# Mutating a minibinder against a Coat F domain protein

The starting design was an 85-residue minibinder that laid two helices across a mostly helical surface of its target, the Coat F domain-containing protein from Propionispora. Every structure and binding effect described here was predicted by computer, and none was measured.

Target sequence: MNVNLCTKKMETIIGSIQTQNEIEKLQSYGAIVSIMELFDDLAEVLAVSEDIYHQYKTSLLWHCQVLCGLEEAAGLDEASHVEAACEEIRKLKSVHCFNCN

Starting binder: SEEKRERIRRIKLALRGGARFLRFSRRQLRAIRRAIREAEEAGDSASAARLIAEFRRLESLISRVLGMIESLEREEAELERELSQ

A model of the two together, with the target as the first chain:
């Protein structure tokens, strides 16, 4: 697995979430599954601890659910949630690199 | 009529996404149910209560997504009837 391509694919999917109509909403719900499956594959390849995996997965999923309109969040706009979701992915990659050195 | 065929294609893809989400969400429900049992066995009432609330939230979500799926299935069926005339 190419870690950089995997993370960029996940970030691209996150940035493309649109929820203006029912077709886009259902497509975005499927996109959440794709993001979570890629995150699981990435965490396995990087051999991250169970605690780090759970913490980052929970945060990533929540931001994606807010972006899809499945959750409500006070005080943050859409762009902030996109950046926060992408940051969780980047954190996972950085933890691996730090621990491997 | 080409627009109708394109709309049907988009609906079919969206329905596949919805089905993937439902399978994913049902797996999460099972995991939450297991976690509830573990919290109850440990006497951790606060964790059990939080997990029950999360279970109910996810059930509501699944119900809403099922409603969206049913709506698009009806639209797809109507479009297919129109194209077969």
């Amino acid at each position: 697995m190419n870690v950089n391509l995997c993370t960029k694919k996940m970030e691209t999917i996150i940035g493309s979430i649109q929820t203006q109509n029912e077709i886009e909403k259902l497509q975005s719900y499927g996109a959440i599954v794709s993001i979570m499956e890629l995150f699981d594959d990435l965490a396995e390849v990087l051999a991250v601890s169970e605690d780090i995996y759970h913490q980052y997965k929970t945060s990533l999923l929540w931001h994606c659910q807010v972006l899809c309109g499945l959750e409500e969040a006070a005080g943050l706009d859409e762009a902030s949630h996109v950046e926060a979701a992408c940051e969780e992915i980047r954190k996972l990659k950085s933890v691996h690199c730090f621990n491997c050195n | 009529s080409e627009e109708k065929r394109e709309r049907i294609r988009r609906i079919k893809l969206a329905l596949r996404g919805g089905a993937r989400f439902l399978r994913f969400s049902r797996r999460q429900l099972r995991a939450i149910r297991r976690a509830i049992r573990e919290a109850e066995e440990a006497g951790d009432s606060a964790s059990a209560a939080r997990l029950i609330a999360e279970f109910r939230r996810l059930e509501s979500l699944i119900s809403r997504v099922l409603g969206m799926i049913e709506s698009l299935e009806r639209e797809e069926a109507e479009l297919e009837r129109e194209l077969s005339q």

On the binder's first helix, R7, R10, I11 and A14 gathered around target I23, while R20, F21 and F24 met the region around target V33. The second helix ran back from target loop residues L70 and E71 toward target Y29 and L26. Each mutant changed the binder and was compared with the best design so far, the incumbent.

1. We begin with A14W, at a first-helix alanine that rested against target I23 and L26. Predicted affinity was far lower, and the starting design stayed. The model could not place the mutant reliably, which suggested that tryptophan was too large for this spot.

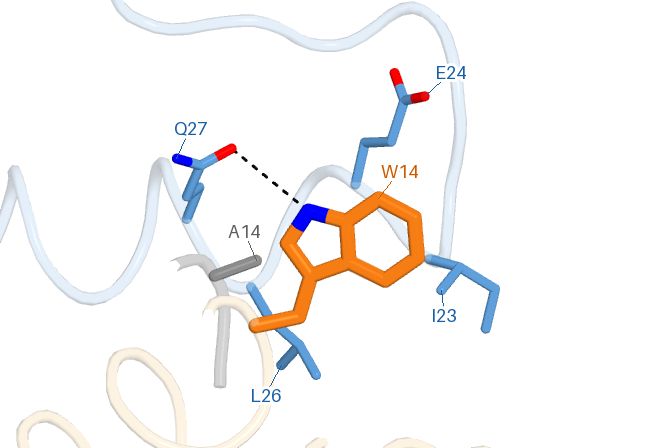
A14W with target I23, E24, L26 and Q27, showing the old side chain in gray, the new in orange and the target in blue. The close-ups each come from a single predicted structure, whose polar contacts are dashed; the text counts only contacts that most of the models share.

2. S71R changed a second-helix serine that only grazed target E22. The mutation was expected to enhance affinity, and it was carried forward. Arginine formed a salt bridge with that glutamate, probably helping by supplying the reach and positive charge that serine lacked.

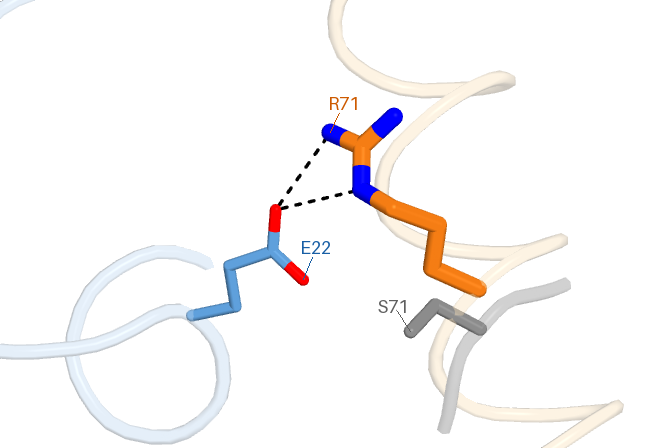
S71R beside target E22.

3. F24W enlarged a first-helix ring lying on target V33 and M36. By the model, this mutant was less likely to bind, so it was set aside. Tryptophan kept both neighbors and reached target L61, while binder R27 paired with target E37. These added contacts did not explain the decline.

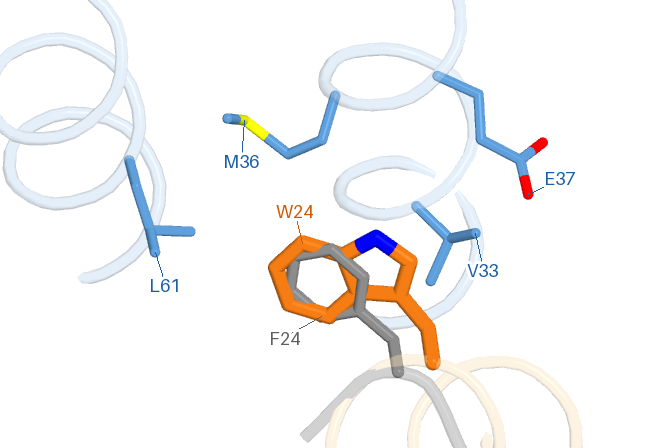
F24W with target V33, M36, E37 and L61.

4. R71E reversed the charge of the arginine paired with target E22. Predicted affinity was lower, and arginine stayed. The new glutamate found no stable partner, as one might expect if the two acidic side chains repelled each other.

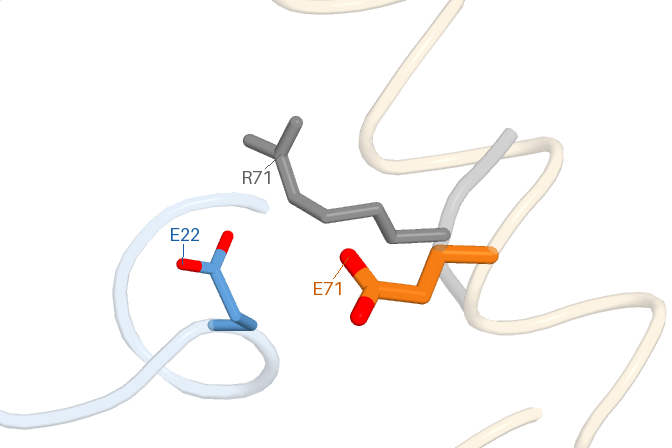
R71E with target E22.

5. R20I/R64I altered both helices. Binder R20 had hydrogen-bonded to target S34 and the G30 backbone, leaned on V33 and formed a salt bridge with E37; binder R64 merely brushed target G69 and L70. The pair was expected to reduce affinity and was dropped. I20 kept only nonpolar contact with target G30 and V33, I64 had no lasting partner, and binder F21 and L72 lost some packing. The missing polar bonds may have mattered, but neither mutation was tested alone.

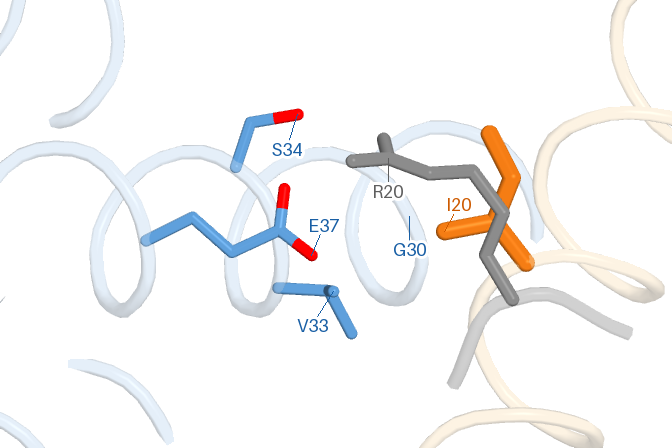
R20I with target G30, V33, S34 and E37.

6. A14R put a long, charged side chain where alanine met target I23 and L26. The model made this mutant far less likely to bind, and alanine remained. No dependable bound arrangement emerged. Crowding was again plausible, perhaps with the added cost of burying a charge among hydrophobic neighbors.

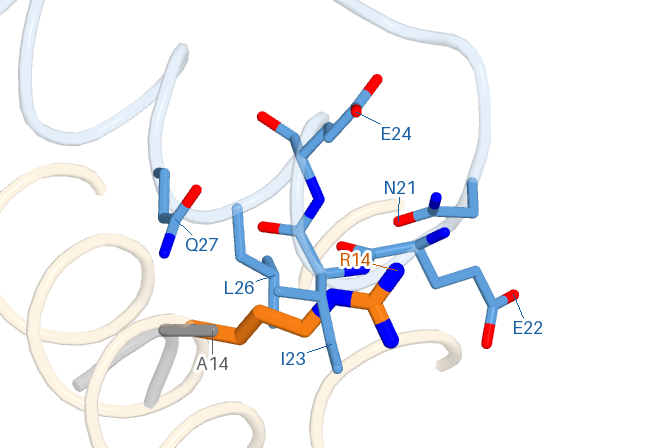
A14R overlaid on the earlier design's pose, with target E22, I23, L26 and Q27.

7. R10L/R71K replaced the first-helix arginine resting on target I23 and the arginine paired with target E22. Predicted affinity fell, leaving the incumbent in place. Yet leucine still touched target I23, and lysine preserved the salt bridge, so the contacts offered no clear reason.

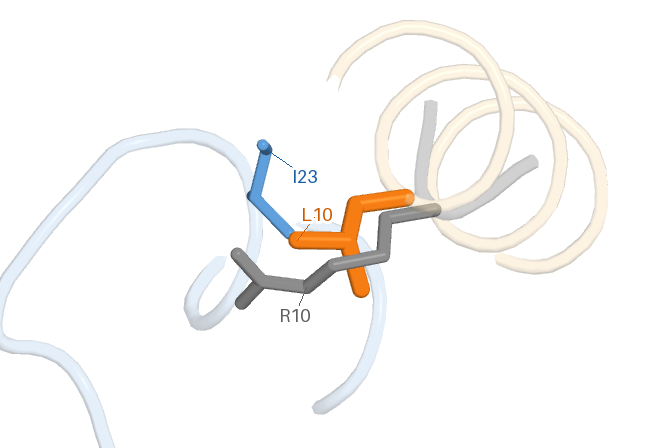
R10L beside target I23.

8. G17Q/L61I changed a first-helix glycine in faint contact with target L26, Y29 and G30, and a second-helix leucine against target L70. Predicted affinity was higher, and both mutations joined S71R in the incumbent. Glutamine settled against target Q27 and G30, while isoleucine kept the loop contact. Filling the space above glycine was a plausible benefit, though the two effects could not be separated.

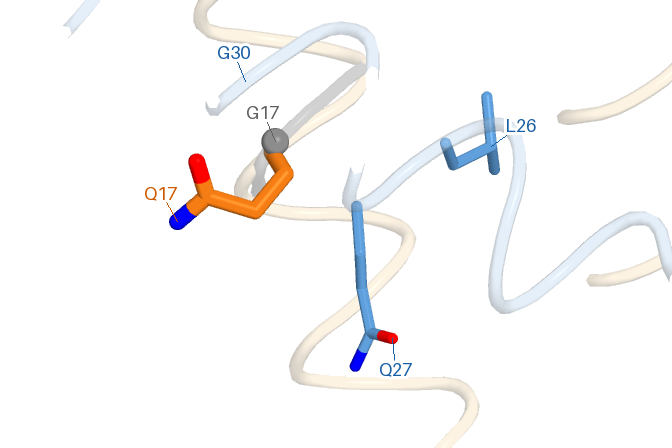
G17Q with target L26, Q27 and G30.

9. R20T/M68D replaced the arginine bonded to target G30, S34 and E37, and a second-helix methionine nestled among target E22, K25, L26 and Y29. Predicted affinity was about the same, and the incumbent stayed. Threonine touched only target V33; aspartate hydrogen-bonded to target Y29 but sat near the like-charged E22. Gains may have offset losses, or the original contacts mattered less than they appeared to.

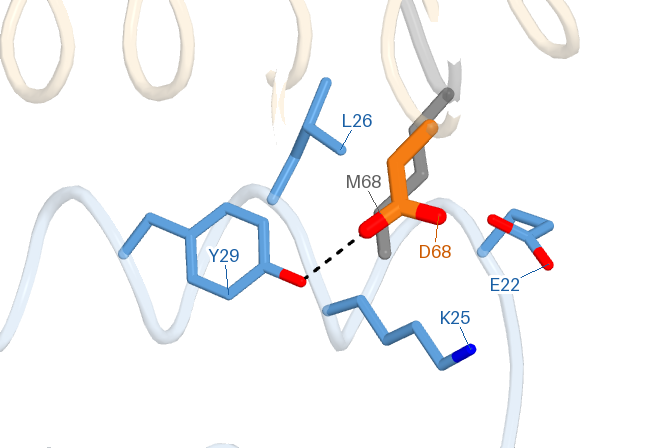
M68D with target E22, K25, L26 and Y29.

10. R10E reversed the charge of an arginine lying against target I23. The mutant was about as likely to bind, by the model, and was not adopted. Glutamate hardly reached that isoleucine, and binder R7 lost contact with it, suggesting that these two arginines contributed little there.

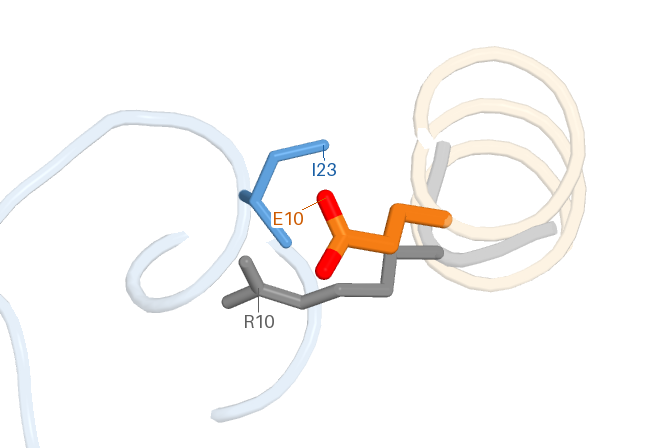
R10E with target I23.

11. G18L/R64Q changed a first-helix glycine that skimmed target L26 and an arginine that by now hydrogen-bonded to the target L70 backbone. Together they were expected to reduce affinity sharply, and neither was kept. Leucine pressed against target L26 and Y29, and glutamine lost the backbone bond. Although contacts formed elsewhere, binder R7, I11 and A14 all left target I23, hinting that the added bulk had shifted the first helix.

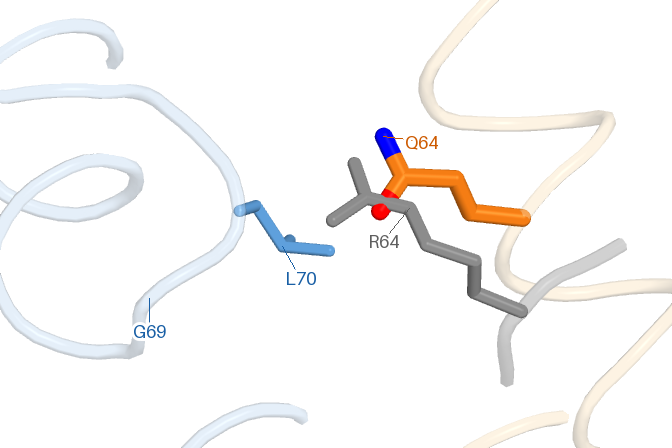
R64Q with target G69 and L70.

12. R20Y/L72Y replaced the arginine bonded to target G30, S34 and E37, and a second-helix leucine covering target E22, I23 and L26. Predicted affinity was much lower, so the incumbent held. Y20 hydrogen-bonded to target E37 in place of the salt bridge; Y72 bonded to the target I23 backbone but lost L26. The new bonds apparently did not make up for what was lost, though either ring could have been responsible.

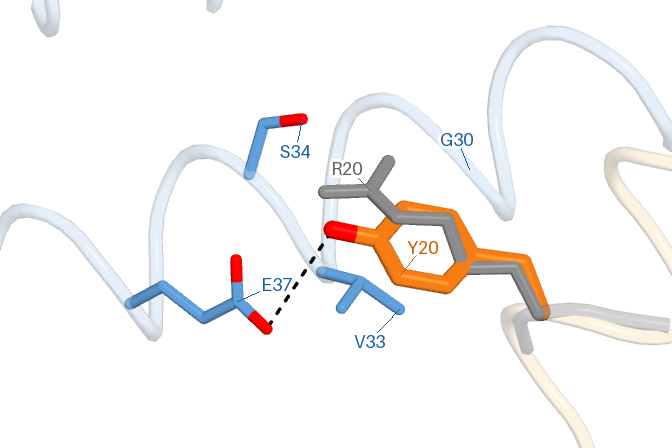
R20Y with target G30, V33, S34 and E37.

13. Q17T/R57N shortened the glutamine lying on target Q27 and G30, and a second-helix arginine that formed a salt bridge with target E71. The model judged binding less likely, and both mutations were discarded. Threonine retained only target Q27, asparagine hydrogen-bonded to target E71, and binder L72 slipped off target L26. Reduced packing or the missing charge pair could have been the cause.

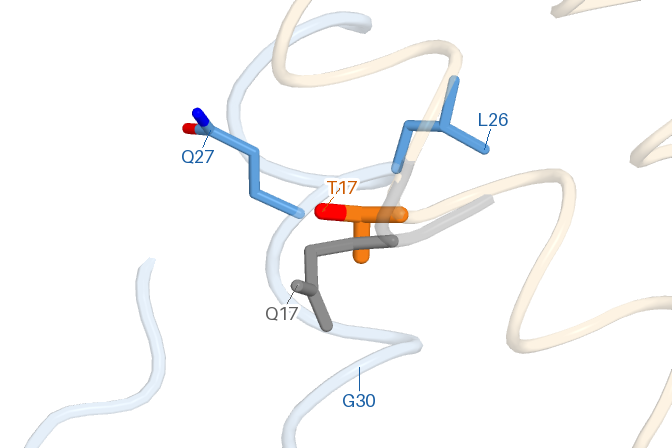
Q17T with target L26, Q27 and G30.

14. I69V/L72Y changed two second-helix residues touching target L26, with the leucine also meeting target E22 and I23. This combination was expected to reduce affinity and went no further. Valine scarcely reached target L26. Tyrosine kept leucine's neighbors and added hydrogen bonds to target E22 and the I23 backbone, but binder M68 lost target K25. Looser packing may have outweighed the new bonds.

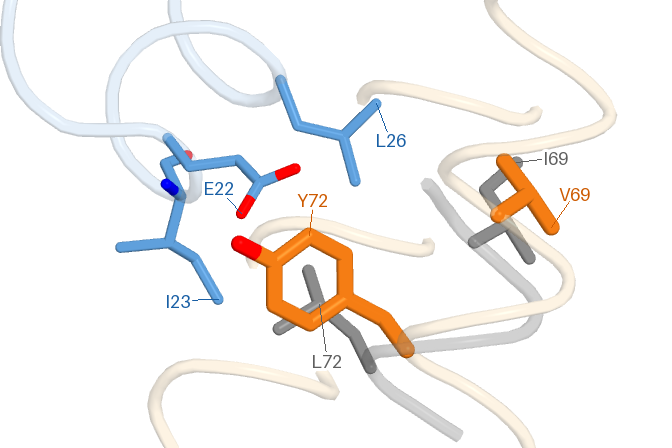
I69V/L72Y with target E22, I23 and L26.

15. F24W/I61H revisited the phenylalanine on target V33 and M36, together with the isoleucine on target L70. Predicted affinity rose, and this mutant became the incumbent. Histidine fitted against target Q65, L70 and E71, hydrogen-bonding to E71 and the L70 backbone. Tryptophan again reached target L61, and binder R27 again paired with target E37. Since F24W alone had lowered predicted affinity in an earlier incumbent, histidine's loop bonds were a likely contributor, possibly in cooperation with tryptophan.

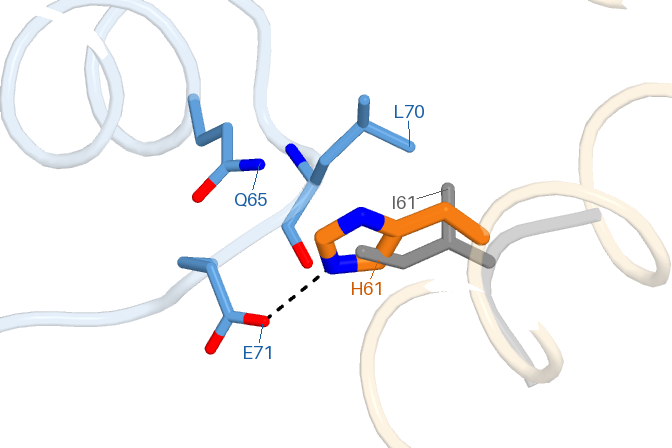
I61H with target Q65, L70 and E71.

16. A14Y/R71H replaced the alanine against target I23 and L26, and the arginine paired with target E22. The mutant was less likely to bind, by the model, and was passed over. Tyrosine spread across target I23, E24, L26 and Q27, but binder I11 lost target I23, and binder I69 and L72 lost target L26. Histidine made no lasting contact. Both crowding and the lost salt bridge may have contributed.

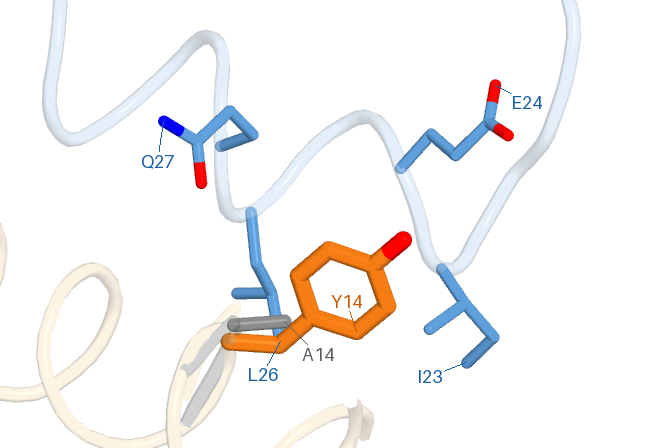
A14Y with target I23, E24, L26 and Q27.

17. F21I removed a first-helix ring that spanned target Y29, V33 and L70. Predicted affinity was lower, so phenylalanine stayed. Isoleucine touched target L26, Y29, G30 and V33 but missed the loop. Despite gains elsewhere, binder R7 and I11 lost target I23, and binder M68 lost target Y29. The ring had probably helped seat both helices.

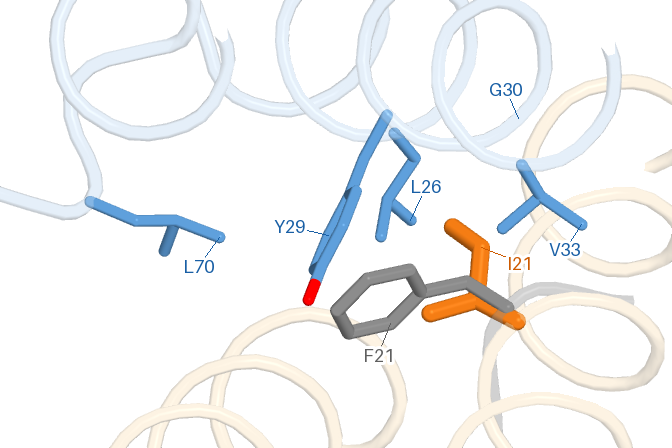
F21I with target L26, Y29, G30, V33 and L70.

The best design overall was mutant 15, carrying G17Q/F24W/L61H/S71R relative to the start. Its predicted affinity was far higher than the starting design's, and its interface was modelled with confidence.

Final binder: SEEKRERIRRIKLALRQGARFLRWSRRQLRAIRRAIREAEEAGDSASAARLIAEFRRLESHISRVLGMIERLEREEAELERELSQ

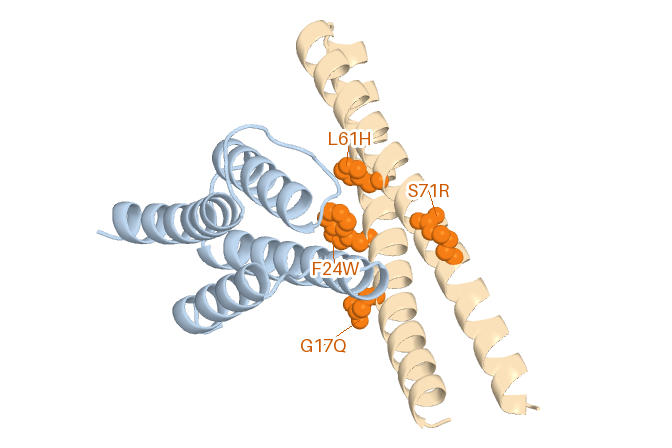
The final complex, with the target in pale blue, the binder in pale orange and the side chains changed from the start as orange spheres.

So what did this target want? The predictions favored a close hydrophobic fit over target I23, L26, Y29 and V33. On the binder, that meant a small residue at 14, an aromatic ring at 21, and nonpolar side chains at 11, 65, 69 and 72. Around this core they favored arginine at 71 facing target E22, glutamine at 17 over target Q27 and G30, and histidine at 61 bonding to the target loop, with tryptophan at 24 favored only alongside that histidine. Binder positions 10 and 68 seemed more tolerant.

The predictions argued against bulk at binder position 14, negative charge at 71, and giving up the ring at 21. On the weaker evidence of paired mutations, they also discouraged enlarging binder G18, trimming I69, placing tyrosine at 72, and swapping R20 for isoleucine or tyrosine. New contacts alone did not guarantee higher predicted affinity, especially when packing around target I23 and L26 was lost in exchange.